User: An arginine on a helix of my target, from the protein phosphatase 5 catalytic subunit, meets three acidic side chains of an antibody Fv.

The target is: AKDYENAIKFYSQAIELNPSNAIYYGNRSLAYLRTECYGYALADATRAIELDKKYIKGYYRRAASNMALGKFRAALRDYETILSGSVGQGEGPGP

The starting Fv is: VH: EVQLLESGGGLEQPGGSLRLSCVVSGFTFRDYTMNWVRQAPGKGLEWVAIILTLVPKIYHADSVKGRFTISRDDSKNTLFLQMNNLRAEDTAVYYCTTESYSRSGQGMAFWGQGTLVTVSS VL: DIVMTQSPLSLPVSPGEPASISCRSTQSLLYFGYNELDWYLQKPGQSPQLLIYLASKRASGVPDRFSGSGSGTYFTLKISRVEAEDFGVYYCVQGETIPLTFGQGTKLEIK

Predicted starting complex, target first:
Amino acid sequence: AKDYENAIKFYSQAIELNPSNAIYYGNRSLAYLRTECYGYALADATRAIELDKKYIKGYYRRAASNMALGKFRAALRDYETILSGSVGQGEGPGP
Amino acid sequence: EVQLLESGGGLEQPGGSLRLSCVVSGFTFRDYTMNWVRQAPGKGLEWVAIILTLVPKIYHADSVKGRFTISRDDSKNTLFLQMNNLRAEDTAVYYCTTESYSRSGQGMAFWGQGTLVTVSS
Amino acid sequence: DIVMTQSPLSLPVSPGEPASISCRSTQSLLYFGYNELDWYLQKPGQSPQLLIYLASKRASGVPDRFSGSGSGTYFTLKISRVEAEDFGVYYCVQGETIPLTFGQGTKLEIK
Repeated sequence: AKDYENAIKFYSQAIELNPSNAIYYGNRSLAYLRTECYGYALADATRAIELDKKYIKGYYRRAASNMALGKFRAALRDYETILSGSVGQGEGPGP
Repeated sequence: EVQLLESGGGLEQPGGSLRLSCVVSGFTFRDYTMNWVRQAPGKGLEWVAIILTLVPKIYHADSVKGRFTISRDDSKNTLFLQMNNLRAEDTAVYYCTTESYSRSGQGMAFWGQGTLVTVSS
Repeated sequence: DIVMTQSPLSLPVSPGEPASISCRSTQSLLYFGYNELDWYLQKPGQSPQLLIYLASKRASGVPDRFSGSGSGTYFTLKISRVEAEDFGVYYCVQGETIPLTFGQGTKLEIK
């Protein structure tokens, strides 16, 4: 738990220095997930995906966050996106 | 052809237990999120429980929390509802239903015929 | 919990007439671009069947006389010309967040 609180501080500082790095938001989202701050986890995962539509871990973080918040259909959509291989793509015939 | 077939309903006394089953065919069962939904005689529909695919997550309605347990056995294509400490207000037809994860927002596309649970002293 | 309120609760119509049913939610059902509102029909003695999902998309096999519309907290199901097989009880259901909640039902019945 304390390692995740320190991770939040570290990635928050990193984001202040470089606010367009999707990986920093994805990592802070994971730390928020592990500390059960699900609303913050969702916001960071969403931002990570906005910055990089091909950042697969962003979709995992958003799905996990939405699942914890009871938004089960939204979570399942992100898991389906990962499984179908359509990360970063528009809608089309599935794999 | 998709089929959902509920069984295990019957007459029970308050405080008793029943176990409902729903055998599924016509699709790959483990890929689908499943629900139980009930309908008291002459009343509307009430969601009871959901068990998700892909992650080991379940939710129960507050009215049944602690008394009912949803589960699934993917090797037998079977959904279950263990109903303990039954109450008169649990009297209803119980339906099993699907949620599709492979199509966004498709809702509960397939429903069984229902099984009647009567709780009466 | 999100409360779903349908209106009217009883709707007498003659075959061939249009019908319109509304559904309101206490919270927005629009989430990440999706309106998580379904419509179901339960004909007498039958299980419910899905008619509309995502507020406006018809399920497989549902005739085009059924249409759904709305966003956020207010949604409408319309039947352009009621047929004999359309009578029964209609339910709206929100799937935006757990617990899933149903409207009280609207009974479409012969006038």

How is that arginine held?

Expert: R73 forms salt bridges with HC E99, LC E36 and LC D38, while its neighbour F72 lies against HC I50, LC I98 and LC L100. HC and LC mark the antibody's heavy and light chains, each numbered sequentially; unprefixed residues are the target's. All structures and effects here come from computational prediction, not measurement.

User: What does LC Y34→Q do?

Expert: Computed binding goes down. In CDR-L1, tyrosine rests against R77, which glutamine hardly reaches. A broad ring probably suits the arginine's flat face better.

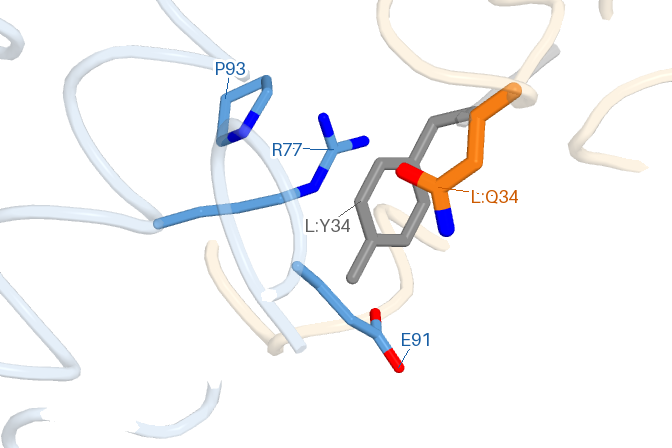
LC Y34→Q near R77, E91 and P93, with the old side chain gray, the new one orange and target residues blue. Here and below, any dashes link polar atoms that lie close in one sampled model; only those that persist from model to model count as bonds in the text.

User: And LC Y34→W?

Expert: Predicted binding is essentially unchanged. Tryptophan keeps R77, consistent with a preference for a ring. It adds G92 and P93, but LC Y31 loses some packing, perhaps offsetting that. The starting design remains the current lead.

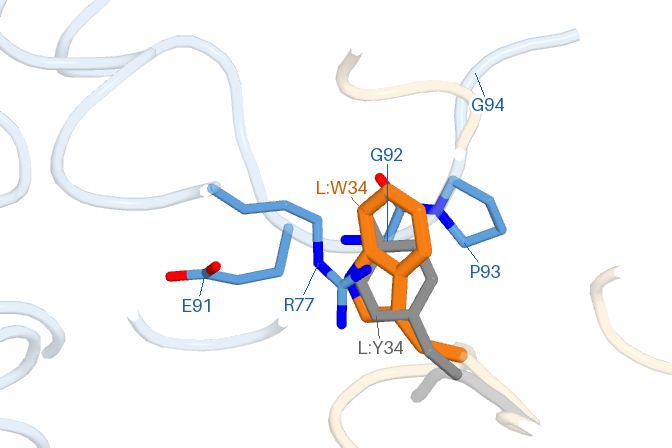
LC Y34→W beside R77 and E91 through G94.

User: What about HC L52→F and E99→A with LC Y34→N and D38→G?

Expert: This mutant falls far behind in the prediction, with no reliable pose. It removes two acids that pair with R73, a plausible cause, but also changes the residues touching M67 and R77.

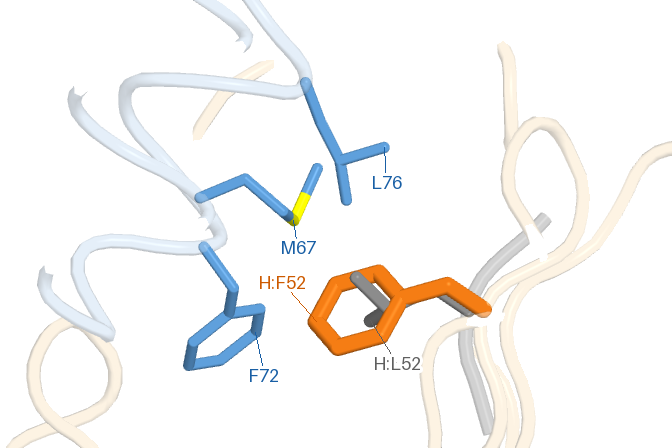
HC L52→F, overlaid on the earlier pose, near M67, F72 and L76.

User: LC E96→V?

Expert: Predicted binding is improved, making this the current lead. In CDR-L3, valine gives up the salt bridge to K71 but still lies against it, and LC F32 gains T46. Nonpolar contact with the lysine's hydrocarbon stem may be worth more than that charge pair.

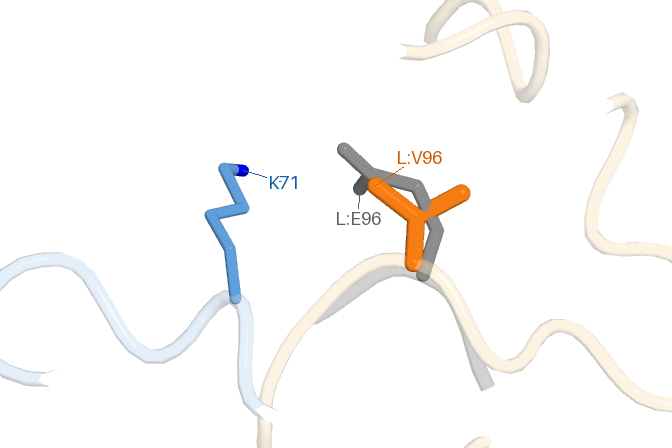
LC E96→V beside K71.

User: HC S100→N?

Expert: Computed binding stays about level, so it is not kept. Neither side chain at this CDR-H3 position makes lasting contact with the target.

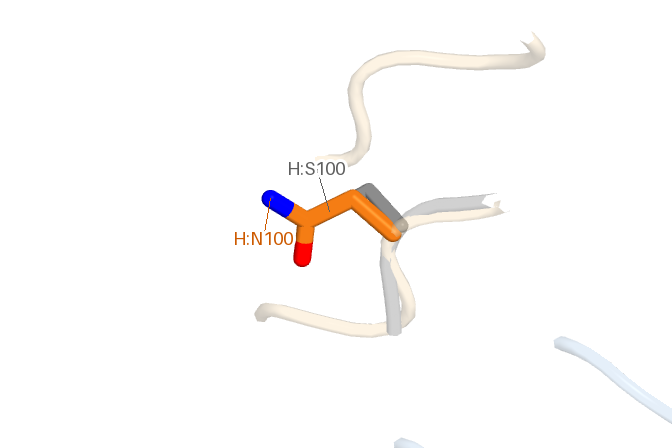
HC S100→N, with no target residue close enough to draw.

User: HC G107→L?

Expert: The mutant is expected to be a much weaker binder. Glycine only grazes R73; leucine presses against F72 and R73, and the HC E99 salt bridge disappears. The added bulk seems to disturb the arginine's pocket.

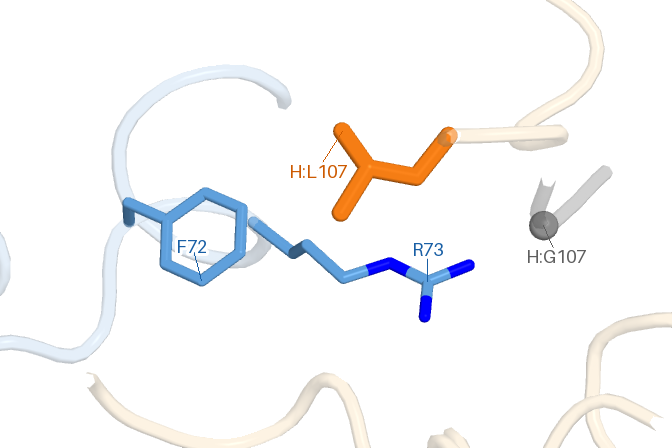
HC G107→L beside F72 and R73.

User: HC T33→E, L54→F and S102→R with LC G95→E?

Expert: Together they underperform in silico. HC E33 reaches L76, HC F54 adds Y79 and LC E95 pairs with R73, while HC R102 makes little contact. However, HC L52, K57 and Y59 lose contacts with M67, which may outweigh the gains. No single substitution can be blamed.

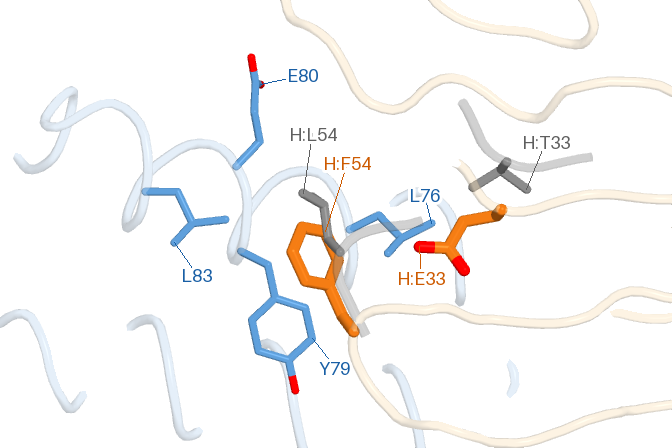
HC L54→F and T33→E near L76, Y79, E80 and L83.

User: LC Y31→H?

Expert: Computed binding drops sharply. Tyrosine hydrogen-bonds to N66 and nestles against N66, K71 and A74. Histidine retains only K71, apparently too short to span the patch in this loop.

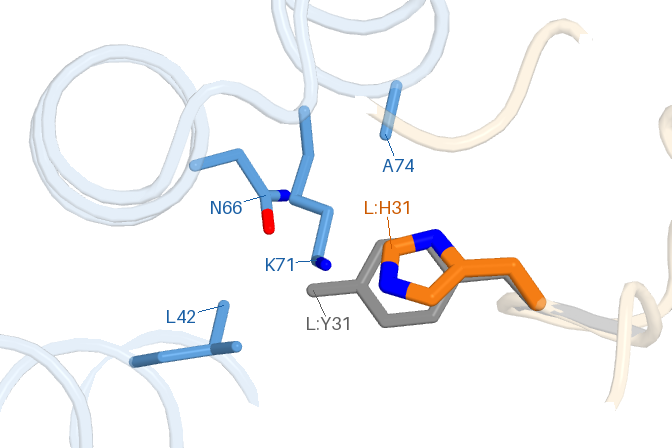
LC Y31→H near L42, N66, K71 and A74.

User: HC Y59→P?

Expert: Predicted binding is reduced. The CDR-H2 tyrosine hydrogen-bonds to the M67 backbone, whereas proline makes no stable contact and may also strain the local backbone.

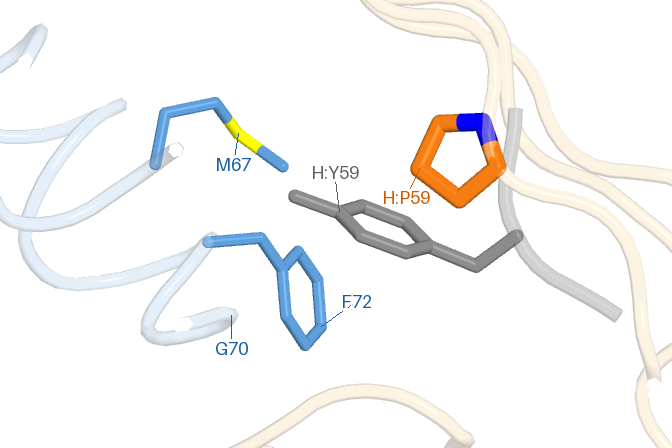
HC Y59→P near M67, G70 and F72.

User: HC L54→S and G105→L with LC Y34→F and K57→H?

Expert: They underperform badly in silico. HC S54 abandons the hydrophobic L76 and L83, and HC L105 finds no partner. LC F34 keeps R77, but both LC substitutions lose hydrogen bonds that the current lead makes to the target's tail. Any of these losses could contribute.

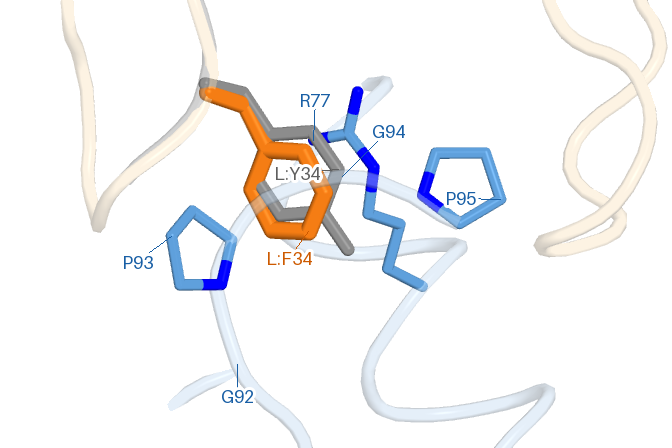
LC Y34→F beside R77 and G92 through P95.

User: LC F32→N, K57→S, G95→R and T97→I?

Expert: Predicted binding is greatly reduced, and the pose is too uncertain to read. Previously, LC F32 touched L42, T46 and R62, and LC K57 and T97 hydrogen-bonded to target backbone. Placing an arginine near R73 might also cause repulsion.

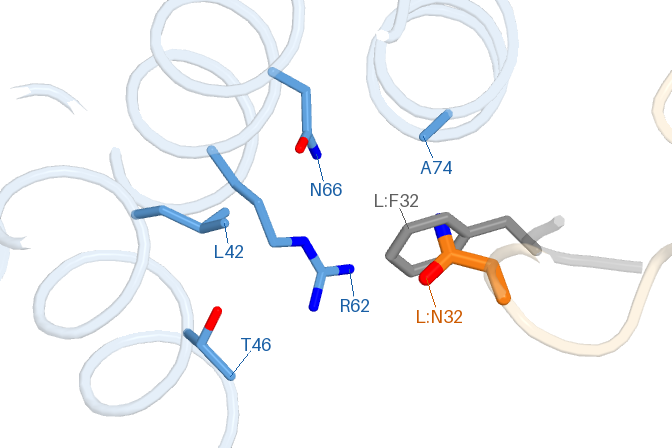
LC F32→N near L42, T46, R62, N66 and A74.

User: HC L52→M with LC Y31→W, Y34→F and D38→E?

Expert: This set comes out far behind in the prediction. HC M52 keeps M67 and F72, and LC E38 still pairs with R73. LC W31 hydrogen-bonds to N66 but trades A74 for L42, while LC F34 loses the bond to G92. These modest shifts hardly explain so large a drop.

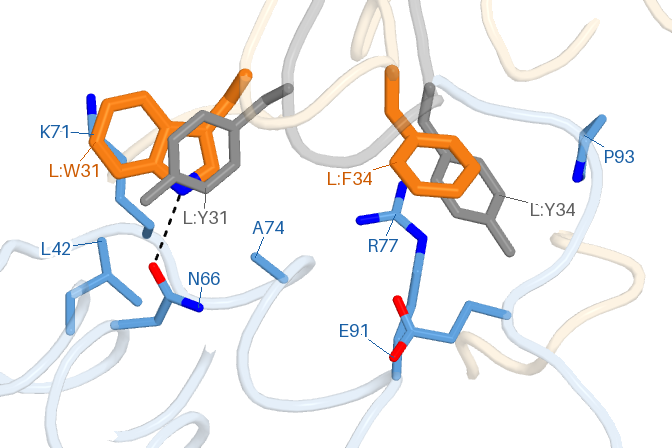
LC Y31→W and Y34→F near N66, K71, A74 and R77.

User: LC L100→W?

Expert: Computed binding barely moves, and leucine stays. Tryptophan keeps F72 and adds R73, but HC K57 and Y59 lose contacts with M67, possibly cancelling the gain.

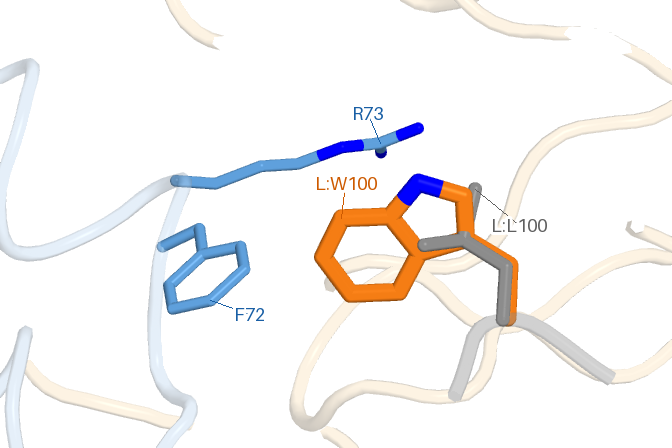
LC L100→W beside F72 and R73.

User: HC Y59→R?

Expert: It is expected to be a weaker binder. Arginine touches M67 without the backbone hydrogen bond, and HC L52 loses F72. Since that bond also vanishes with LC W100 at no net cost, tyrosine's ring may matter too.

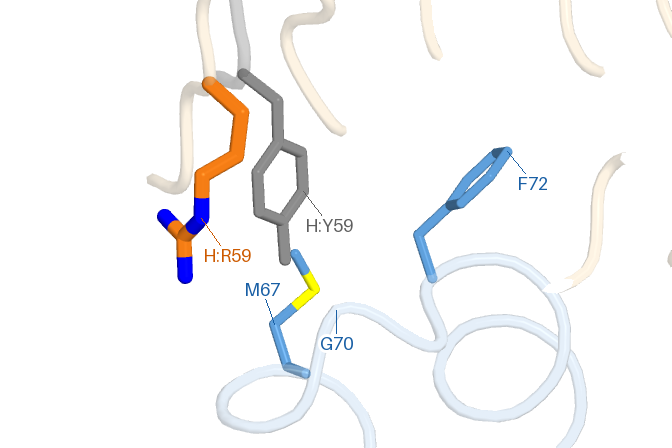
HC Y59→R near M67, G70 and F72.

User: HC R103→P and G105→Q with LC Y31→H and G95→A?

Expert: Computed binding goes down steeply, with no dependable pose. In the current lead, HC R103 hydrogen-bonds to E80 and G90. LC H31, costly alone, is a suspect, though the effects cannot be separated.

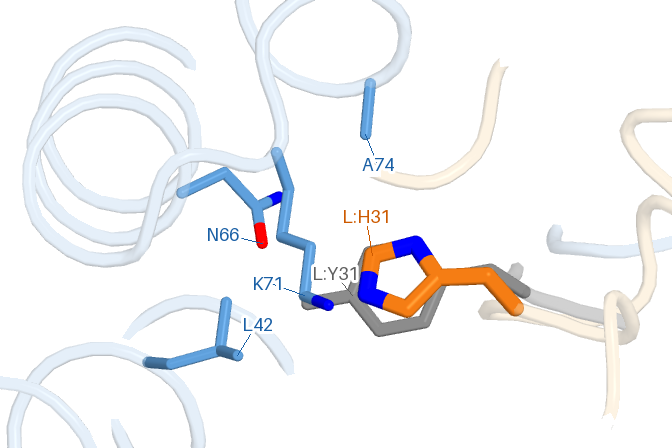
LC Y31→H near L42, N66, K71 and A74.

User: LC Y31→H, F32→Q, G95→A and T97→V?

Expert: This mutant outperforms in silico and becomes the current lead. LC H31 and Q32 both hydrogen-bond to N66, replacing broader aromatic contacts. LC A95 fits against F72 and R73, and LC V97 touches G70 without threonine's hydrogen bond. Histidine may depend on its new glutamine neighbour, but no mutant isolates that pair.

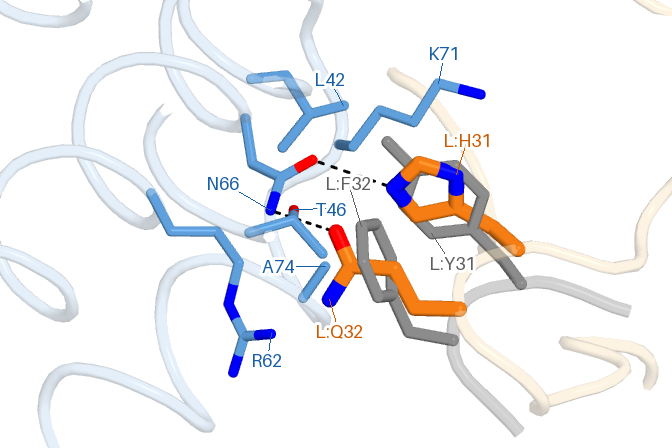
LC Y31→H and F32→Q near L42, R62, N66, K71 and A74.

User: HC Y101→H, R103→P, G105→Q and Q106→A?

Expert: They come out ahead in the prediction and are kept. HC 101 shifts from L76 and E80 to R73, L76 and R77, and its backbone hydrogen-bonds to R77. HC P103 also meets R77, where its predecessor had by now lost steady contact. HC A106 gives up a bond to R77, and HC Q105 stays clear. CDR-H3 appears to fit this helix better, though the credit belongs to the group.

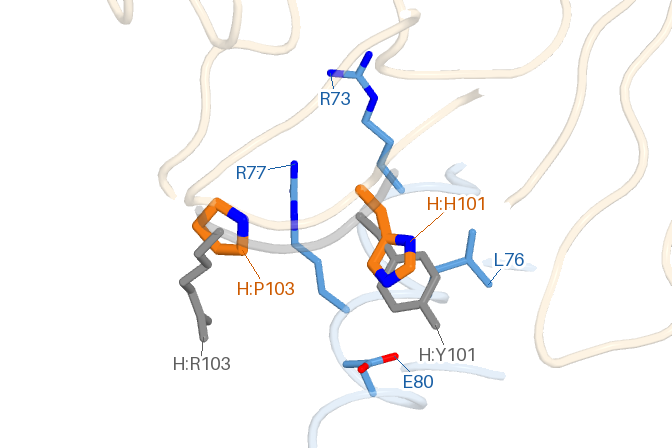
HC Y101→H and R103→P near R73, L76, R77 and E80.

User: Which design is best overall?

Expert: This one, which carries LC E96→V and both accepted sets of four. It is expected to bind far more strongly than the start, and its modelled interface is confident.

Its sequence is: VH: EVQLLESGGGLEQPGGSLRLSCVVSGFTFRDYTMNWVRQAPGKGLEWVAIILTLVPKIYHADSVKGRFTISRDDSKNTLFLQMNNLRAEDTAVYYCTTESHSPSQAGMAFWGQGTLVTVSS VL: DIVMTQSPLSLPVSPGEPASISCRSTQSLLHQGYNELDWYLQKPGQSPQLLIYLASKRASGVPDRFSGSGSGTYFTLKISRVEAEDFGVYYCVQAVVIPLTFGQGTKLEIK

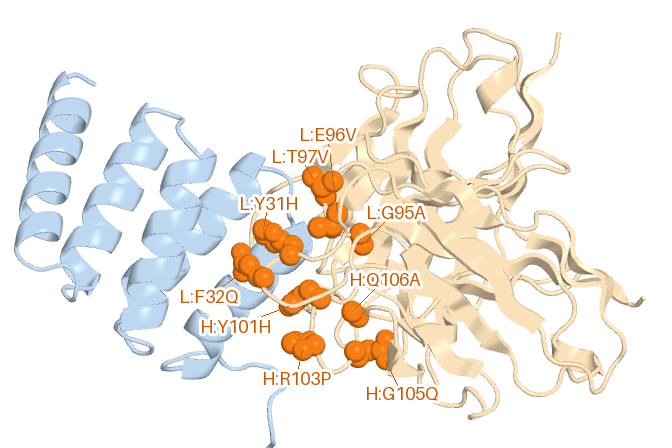
The final complex, target pale blue and binder pale orange, with changed side chains as orange spheres.

User: What does this target want from a binder?

Expert: The predictions favor acids at HC 99, LC 36 and LC 38 around R73, with LC E36 also serving R77. They favor hydrophobic side chains at HC 50 and 52 and LC 98 and 100 around F72, and at HC 54 and 55 along L76, Y79 and L83. An aromatic at LC 34 suits R77, tyrosine at HC 59 suits M67, and LC 96 does better with valine than glutamate.

Other preferences come as sets: LC H31 and Q32 at N66 with small nonpolar LC A95 and V97, and HC H101 and P103 at R77 with HC Q105 and A106. The predictions discourage bulk at HC 107, stripping the acids around R73, and introducing LC H31 on its own.